Student: The target is a HicB family antitoxin from a Bacillota toxin-antitoxin system: MKNYLEYKGYRGTVAYSAEDDCLFGQVIGIADSISYEGTDITGLKQDFKASVDDYLDLCARIHKEPQKSYKGSFNIRITPELHRKLDLIAQSSNQTLNAVVTEALTGYVQQQL

The starting nanobody, numbered sequentially along its chain, is: QVQLQESGGGLVQAGGSLRLSCAASGRTFIIKLMGWFRQAPGTEREFVAAIVVLFGPTYYADSVKGRFTISIDKAKNTVYLQMNSLKPEDTAVYYCAASKRSTYLSEYDYWGQGTQVTVSS

Computed backbone of the complex, before any changes:
């Protein structure tokens, strides 16, 4: 089950504003700010697509490379032995497997950049 | 539900300078473009300047290029119009406007009340 909007590779959140009695959201996984709103689901989806299109058109007009929207989730396949060792590290350090892997990947990225 | 409040208008002599401000409040996160329009008596409202909130690209009417500068303070949700080398023909009511889209020539969704600028010869 998906809890986000998706269009042209961009993913956006959906939230409710009680103060304004409307739906709203923003694109995630990029530094640039792309926000949208609607009074119902149909309007929200339309405004989301229009906001993404507006962003891409602006980028083209000013010759800026559009940022890609990364969800921060992907699948990998590792050896059973590596999987076992990572799980042992997580248990011994009282962390989730995801936290241990995130720490390792962060370290690798820092080394390469 | 975005409200715009202009300030900084007034009387100034030709050749002088004035800085207009427009503070945005309410649901400001939906604003992608802010700009200024002006209207003199007996004329249609005309575009003056605009700035894209996200990246800062600016747009100017030919009649004000080189004399007016638009800028934004994102932390205060406030856009400014610095008007230099003012001429009597710049006399008008200046309106702040905001749009949910980033094109400076498209529809503007929110408008301020206007502030009078008068340039005497």
């Amino acid at each position: 089950m998906k809890n986000y909007l998706e269009y042209k590779g961009y993913r956006g959140t959906v939230a409710y504003s009680a103060e304004d009695d409307c739906l709203f959201g923003q694109v995630i996984g990029i530094a640039d700010s792309i926000s949208y709103e609607g009074t119902d689901i149909t309007g929200l989806k339309q405004d989301f697509k229009a906001s993404v299109d507006d962003y891409l058109d602006l980028c083209a007009r000013i010759h800026k490379e559009p940022q890609k929207s990364y969800k921060g989730s992907f699948n990998i396949r590792i050896t059973p032995e590596l999987h076992r060792k990572l799980d042992l590290i997580a248990q011994s350090s009282n962390q989730t497997l995801n936290a241990v892997v995130t720490e390792a990947l962060t370290g690798y990225v820092q080394q390469q950049l | 539900q975005v409200q715009l409040q202009e300030s900084g208008g007034g009387l100034v002599q030709a050749g002088g300078s004035l800085r207009l401000s427009c503070a945005a409040s309410g649901r400001t996160f939906i604003i992608k473009l802010m700009g200024w329009f002006r209207q003199a008596p007996g004329t249609e409202r005309e575009f003056v300047a605009a700035i894209v909130v996200l990246f800062g690209p600016t747009y100017y009417a030919d009649s004000v290029k080189g004399r007016f500068t638009i800028s934004i303070d994102k932390a205060k949700n406030t856009v400014y119009l610095q008007m230099n080398s003012l001429k009597p023909e710049d006399t008008a009511v200046y309106y702040c406007a905001a749009s949910k889209r980033s094109t400076y020539l498209s529809e503007y969704d929110y408008w301020g009340q206007g502030t009078q600028v008068t340039v005497s010869s």

Tutor: All structures and binding outcomes here are computational predictions, and none has been measured.

Student: Does R27K, in the binder's CDR1, strengthen or weaken the complex?

Tutor: It is predicted to strengthen it greatly, so this mutant becomes the parent. Arg27 forms salt bridges with the target's Asp20 and Glu37. Lysine keeps the Glu37 bridge and still rests against Asp20. Elsewhere, binder Thr103 gains a hydrogen bond to target Arg61, while binder Phe29 leaves target Ser35. Giving up a salt bridge hardly explains the gain, so a small shift in the whole pose may be responsible.

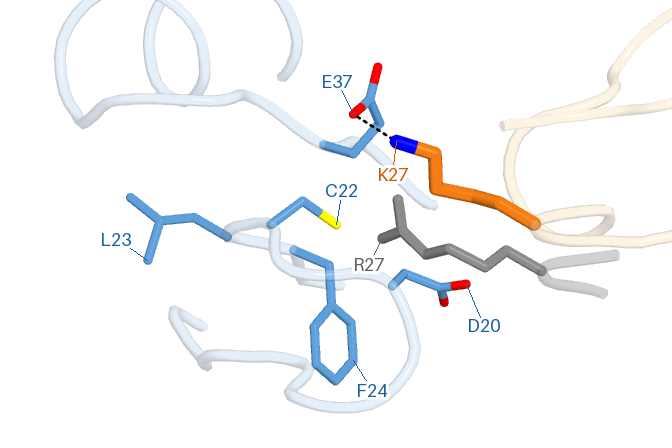
R27K near target Asp20, Phe24 and Glu37, with the old side chain gray, the new one orange and target residues blue. Each close-up shows one of several predicted models, with close polar atoms joined by dashes; the text counts only contacts that most of the models share.

Student: Tighter or looser binding after S102L, in CDR3?

Tutor: Much looser, by prediction. Ser102 hydrogen bonds to the target's Asp54 and Arg61 through both backbone and side chain. With leucine, no reliable binding arrangement emerges. The missing hydroxyl probably matters beside these charged helical residues.

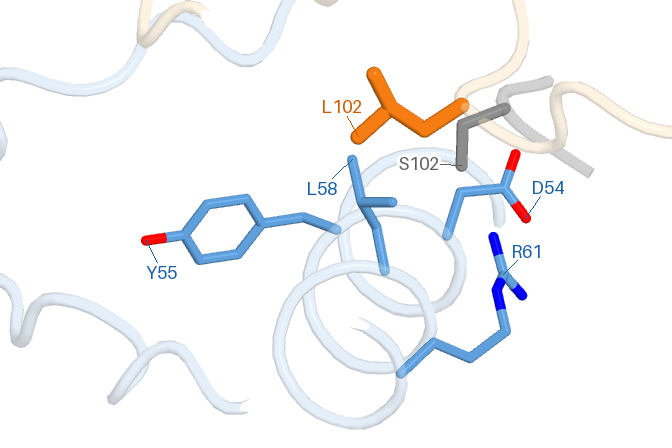
S102L with target Asp54, Tyr55, Leu58 and Arg61.

Student: Does L33A, in CDR1, leave affinity intact?

Tutor: Predicted affinity actually increases, and the new parent carries both R27K and L33A. Neither leucine nor alanine makes lasting contact with the target here. However, target Arg61 trades its hydrogen bonds to the Ser102 side chain and Thr103 for one to binder Tyr59, and Ser102 now lies against target Leu58. The smaller residue may let the binder's loops settle differently.

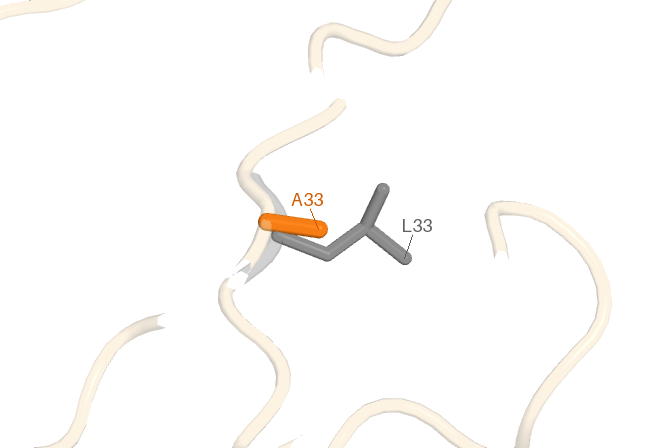
L33A, with no target residue close enough to be drawn.

Student: Any binding benefit from S102L on this new parent?

Tutor: None, it is again a large predicted liability. Serine here has backbone hydrogen bonds to target Asp54 and Arg61, a side-chain bond to Asp54, and contact with Leu58. Leucine might seem a good partner for Leu58, but it cannot replace the hydroxyl, and the complex cannot be modelled with confidence.

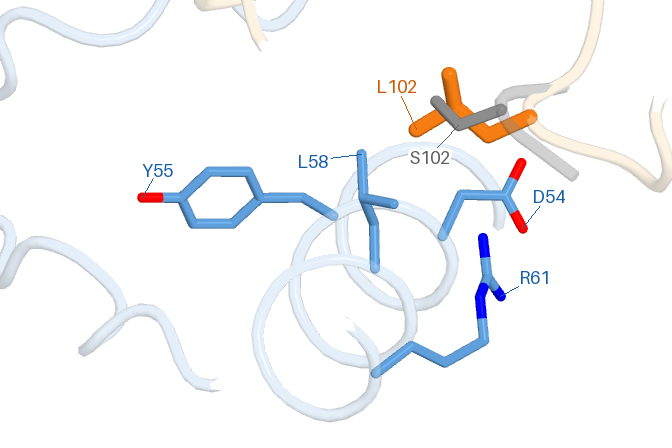
S102L in the Ala33 parent, with target Asp54, Tyr55, Leu58 and Arg61.

Student: Would you rate F55Y, in CDR2, as positive, negative or null for affinity?

Tutor: Null, most likely, so the parent stays. Binder Phe55 nestles among the target's Asp32, Tyr55, Leu58, Ile62 and Lys64. Tyrosine loses Tyr55 and Leu58, keeps the others and adds a hydrogen bond to Asp32, which binder Leu54 now also touches. The new polar contact may offset the lost packing.

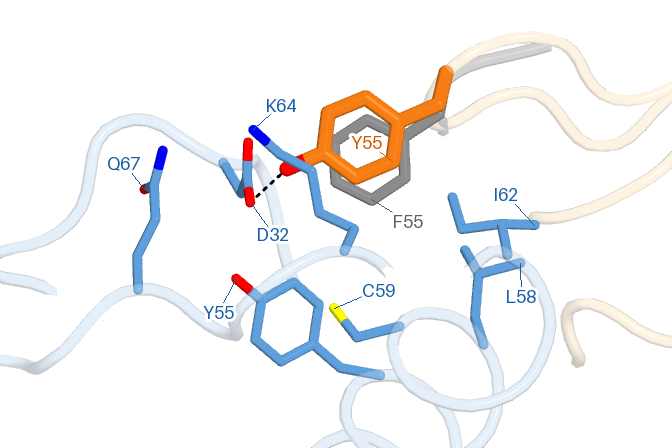
F55Y among target Asp32, Tyr55, Leu58, Ile62 and Lys64.

Student: Does L54V, next door, strengthen or weaken the complex?

Tutor: It weakens the modelled complex severely. Binder Leu54 sits against Tyr55 and Leu58, a hydrophobic patch on the target's helix. Valine only grazes target Ser33, apparently too short to reach that patch. Binder Ser102 also loses its Leu58 contact and its backbone bond to Arg61.

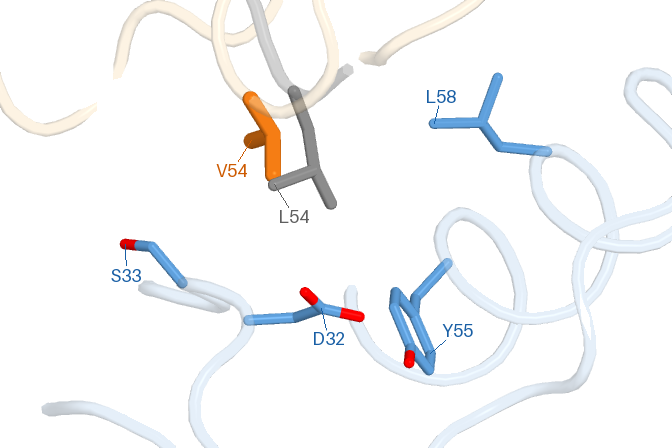
L54V with target Asp32, Ser33, Tyr55 and Leu58.

Student: Tighter or looser with L54R?

Tutor: Far looser, in the prediction. Leucine's contacts with target Tyr55 and Leu58 give way to a complex with no dependable pose. Arginine has length to spare, but its charged end is presumably a poor match for that nonpolar surface, even with target Asp32 nearby.

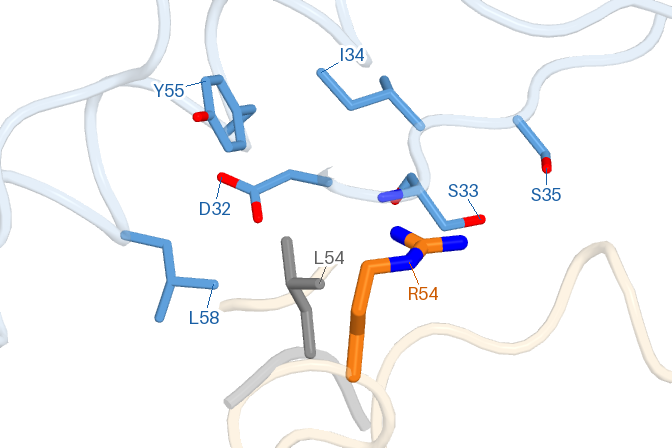
L54R laid onto the parent's pose, with target Asp32, Ser33, Tyr55 and Leu58.

Student: Does affinity survive G56V, also in CDR2?

Tutor: No, computed affinity drops sharply. Gly56 has no consistent target contact, yet the valine mutant finds no convincing placement, so direct contacts offer no explanation. Glycine allows backbone angles that valine resists, and the loop may need them to present Leu54 and Phe55.

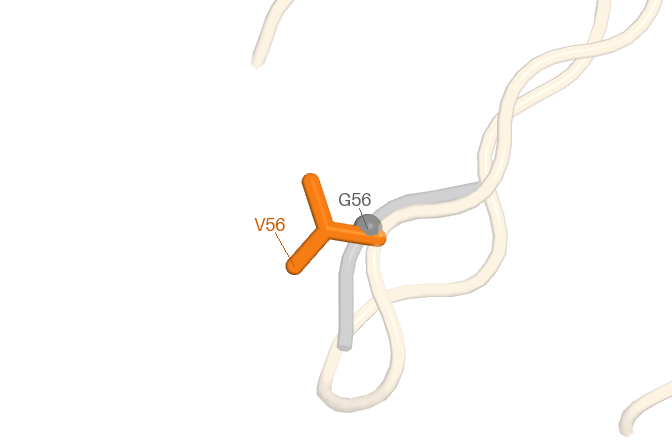
G56V laid onto the parent's pose, with no target residue close enough to be drawn.

Student: Is there any benefit from S102G?

Tutor: No, a heavy penalty is predicted. Serine engages target Asp54, Leu58 and Arg61, whereas glycine yields no trustworthy pose. Glycine cannot crowd anything, which points to the lost hydroxyl bond with Asp54, perhaps compounded by a floppier loop.

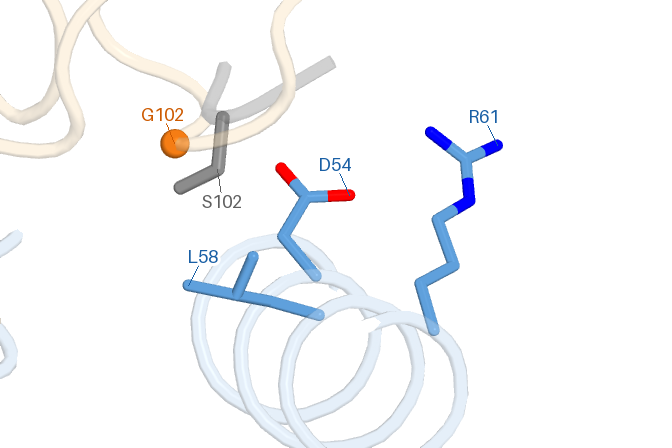
S102G with target Asp54, Leu58 and Arg61.

Student: Positive, negative or null for L54I?

Tutor: Strongly negative, most likely. Isoleucine touches target Asp32 in place of Tyr55 and Leu58. It matches leucine in size and greasiness but, like valine, branches next to the backbone. Together with arginine, these mutants suggest that the patch needs leucine's shape as well as its nonpolar character.

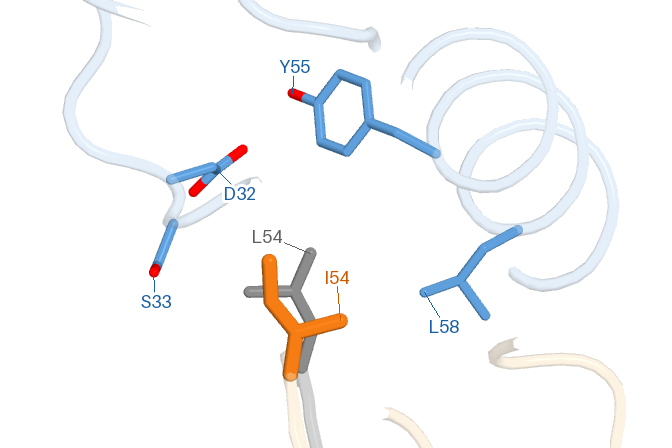
L54I with target Asp32, Ser33, Tyr55 and Leu58.

Student: Does F55V make the complex stronger or weaker?

Tutor: Much weaker, according to the prediction. Phenylalanine spans the target from Asp32 across Tyr55 and Leu58 to Ile62 and Lys64, while valine gives no well-defined complex. Since tyrosine is tolerated, a broad ring seems to matter more than hydrophobicity alone.

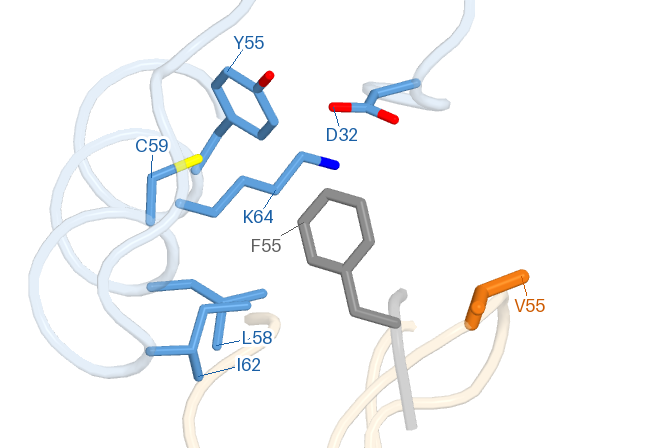
F55V among target Asp32, Tyr55, Leu58, Ile62 and Lys64.

Student: Is binding tighter or looser after F55E?

Tutor: It is expected to be far looser. Glutamate still touches target Ile62 and Lys64 and forms a salt bridge with the latter, but it loses Tyr55 and Leu58 and brings negative charge close to Asp32. Farther off, binder Phe29 shifts from target Glu37 to Ser35, and binder Lys100 packs against Glu37. The bridge apparently cannot pay for the missing ring and likely repulsion.

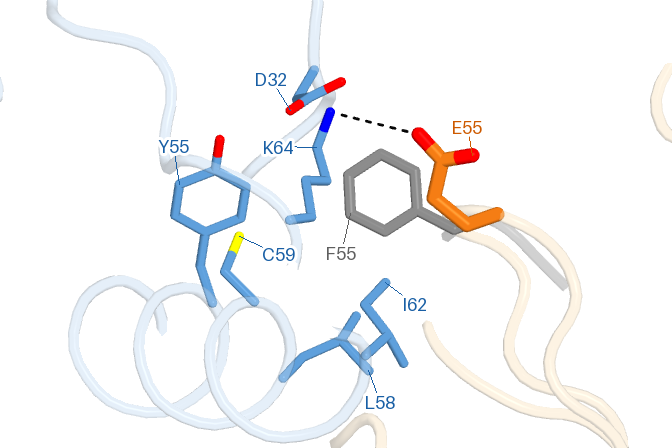
F55E among target Asp32, Tyr55, Leu58, Ile62 and Lys64.

Student: Does S102F preserve affinity?

Tutor: No, predicted affinity falls, though less than with leucine or glycine. Phenylalanine keeps the backbone bonds to target Asp54 and Arg61 and lies against Asp54, Tyr55 and Leu58, while binder Leu54 picks up target Asp32. Every replacement here removes the hydroxyl bond to Asp54, and the ring's extra packing may partly compensate.

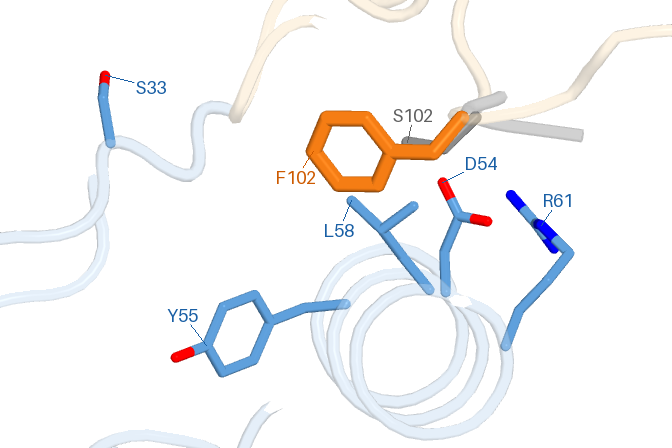
S102F with target Asp54, Tyr55, Leu58 and Arg61.

Student: Any gain from Y59M, in CDR2?

Tutor: No benefit and no harm are predicted, and the parent is unchanged. Binder Tyr59 hydrogen bonds to target Arg61, whereas methionine makes no persistent contact. That bond therefore seems dispensable, and probably does not by itself explain the gain from L33A.

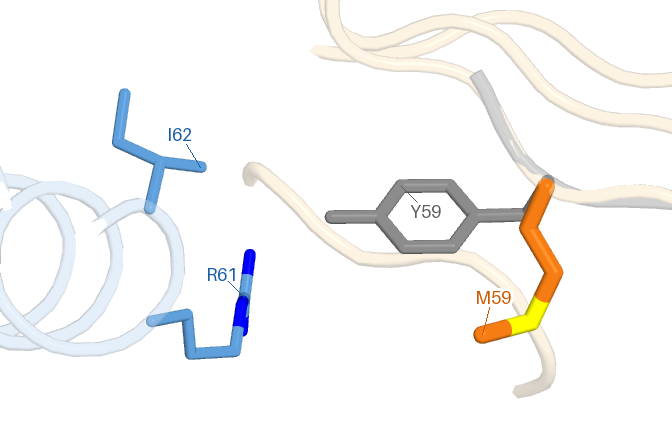
Y59M with target Arg61 and Ile62.

Student: How would you rate F55D?

Tutor: Very negative, most likely. All of the ring's packing disappears, leaving aspartate with only a salt bridge to target Lys64, although binder Leu54 gains contact with target Asp32. As with glutamate, a charge pair looks like a poor exchange for an aromatic surface.

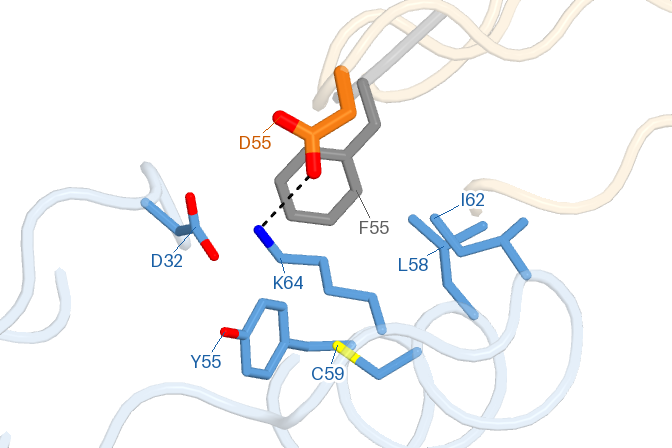
F55D among target Asp32, Tyr55, Leu58, Ile62 and Lys64.

Student: Does K32R, in CDR1, strengthen or weaken binding?

Tutor: It weakens it in the model. Both binder Lys32 and its arginine replacement hydrogen bond to the backbone of Ser35, on a target strand, so the contacts do not account for the loss. The bulkier arginine head may simply fit less comfortably.

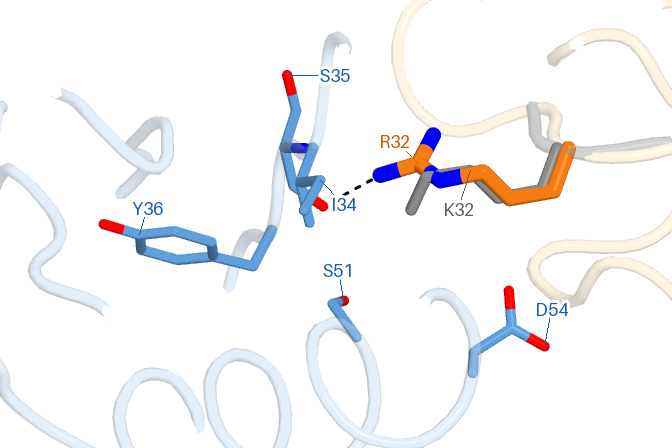
K32R with target Ile34, Ser35, Tyr36, Ser51 and Asp54.

Student: Tighter or looser after F29I, in the same loop?

Tutor: Looser, the prediction says. Binder Phe29 rests on the target's Phe24 and Glu37. Isoleucine merely brushes Gln26 and Ser35, while binder Leu54 adds a contact with target Asp32. A flat ring probably covers this strand surface better than a shorter, branched side chain.

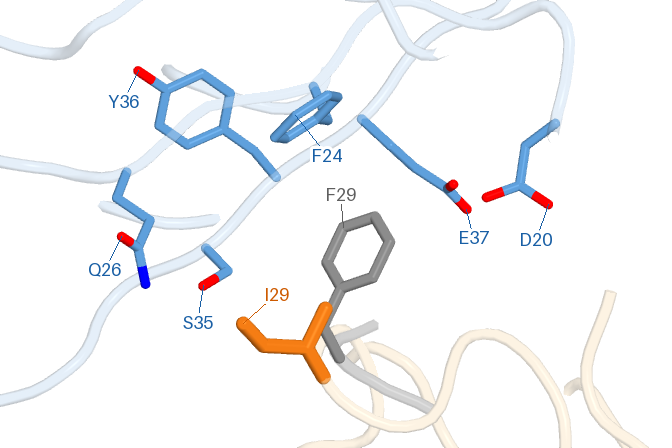
F29I with target Phe24, Gln26, Ser35 and Glu37.

Student: Which design comes out best overall?

Tutor: The one combining R27K and L33A. It is predicted to bind far better than the starting nanobody, although confidence in its modelled interface is only moderate. Its sequence is: QVQLQESGGGLVQAGGSLRLSCAASGKTFIIKAMGWFRQAPGTEREFVAAIVVLFGPTYYADSVKGRFTISIDKAKNTVYLQMNSLKPEDTAVYYCAASKRSTYLSEYDYWGQGTQVTVSS

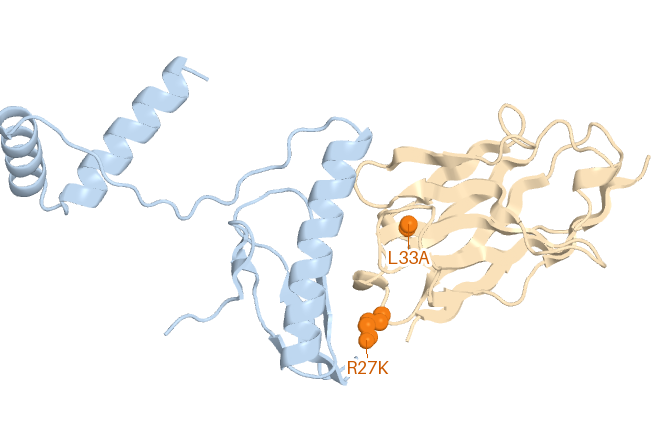
The whole final complex, with the target pale blue, the binder pale orange and the side chains changed by R27K and L33A as orange spheres.

Student: So what does this target want from a binder?

Tutor: The predictions favor nonpolar cover from CDR2 over the target's Tyr55, Leu58 and Ile62. That means leucine at binder position 54 and an aromatic ring at 55, followed by glycine at 56. In CDR3 they favor serine at 102, whose hydroxyl reaches target Asp54.

Along the target's strands, they favor lysine over arginine at binder positions 27 and 32, facing Glu37 and the Ser35 backbone respectively, and phenylalanine at 29 against Phe24. Alanine beats leucine at 33, apparently indirectly, while 59 accepts tyrosine or methionine. Binder Lys100 and Arg101 form salt bridges with target Glu37 and Asp47, and binder Ile30, Val52 and Pro57 add packing, but no mutant tests their importance.

The predictions argue against charged or beta-branched residues at binder positions 54 and 55, valine at 56, and giving up the hydroxyl at 102. Even swaps that look conservative can be costly when they change a side chain's shape.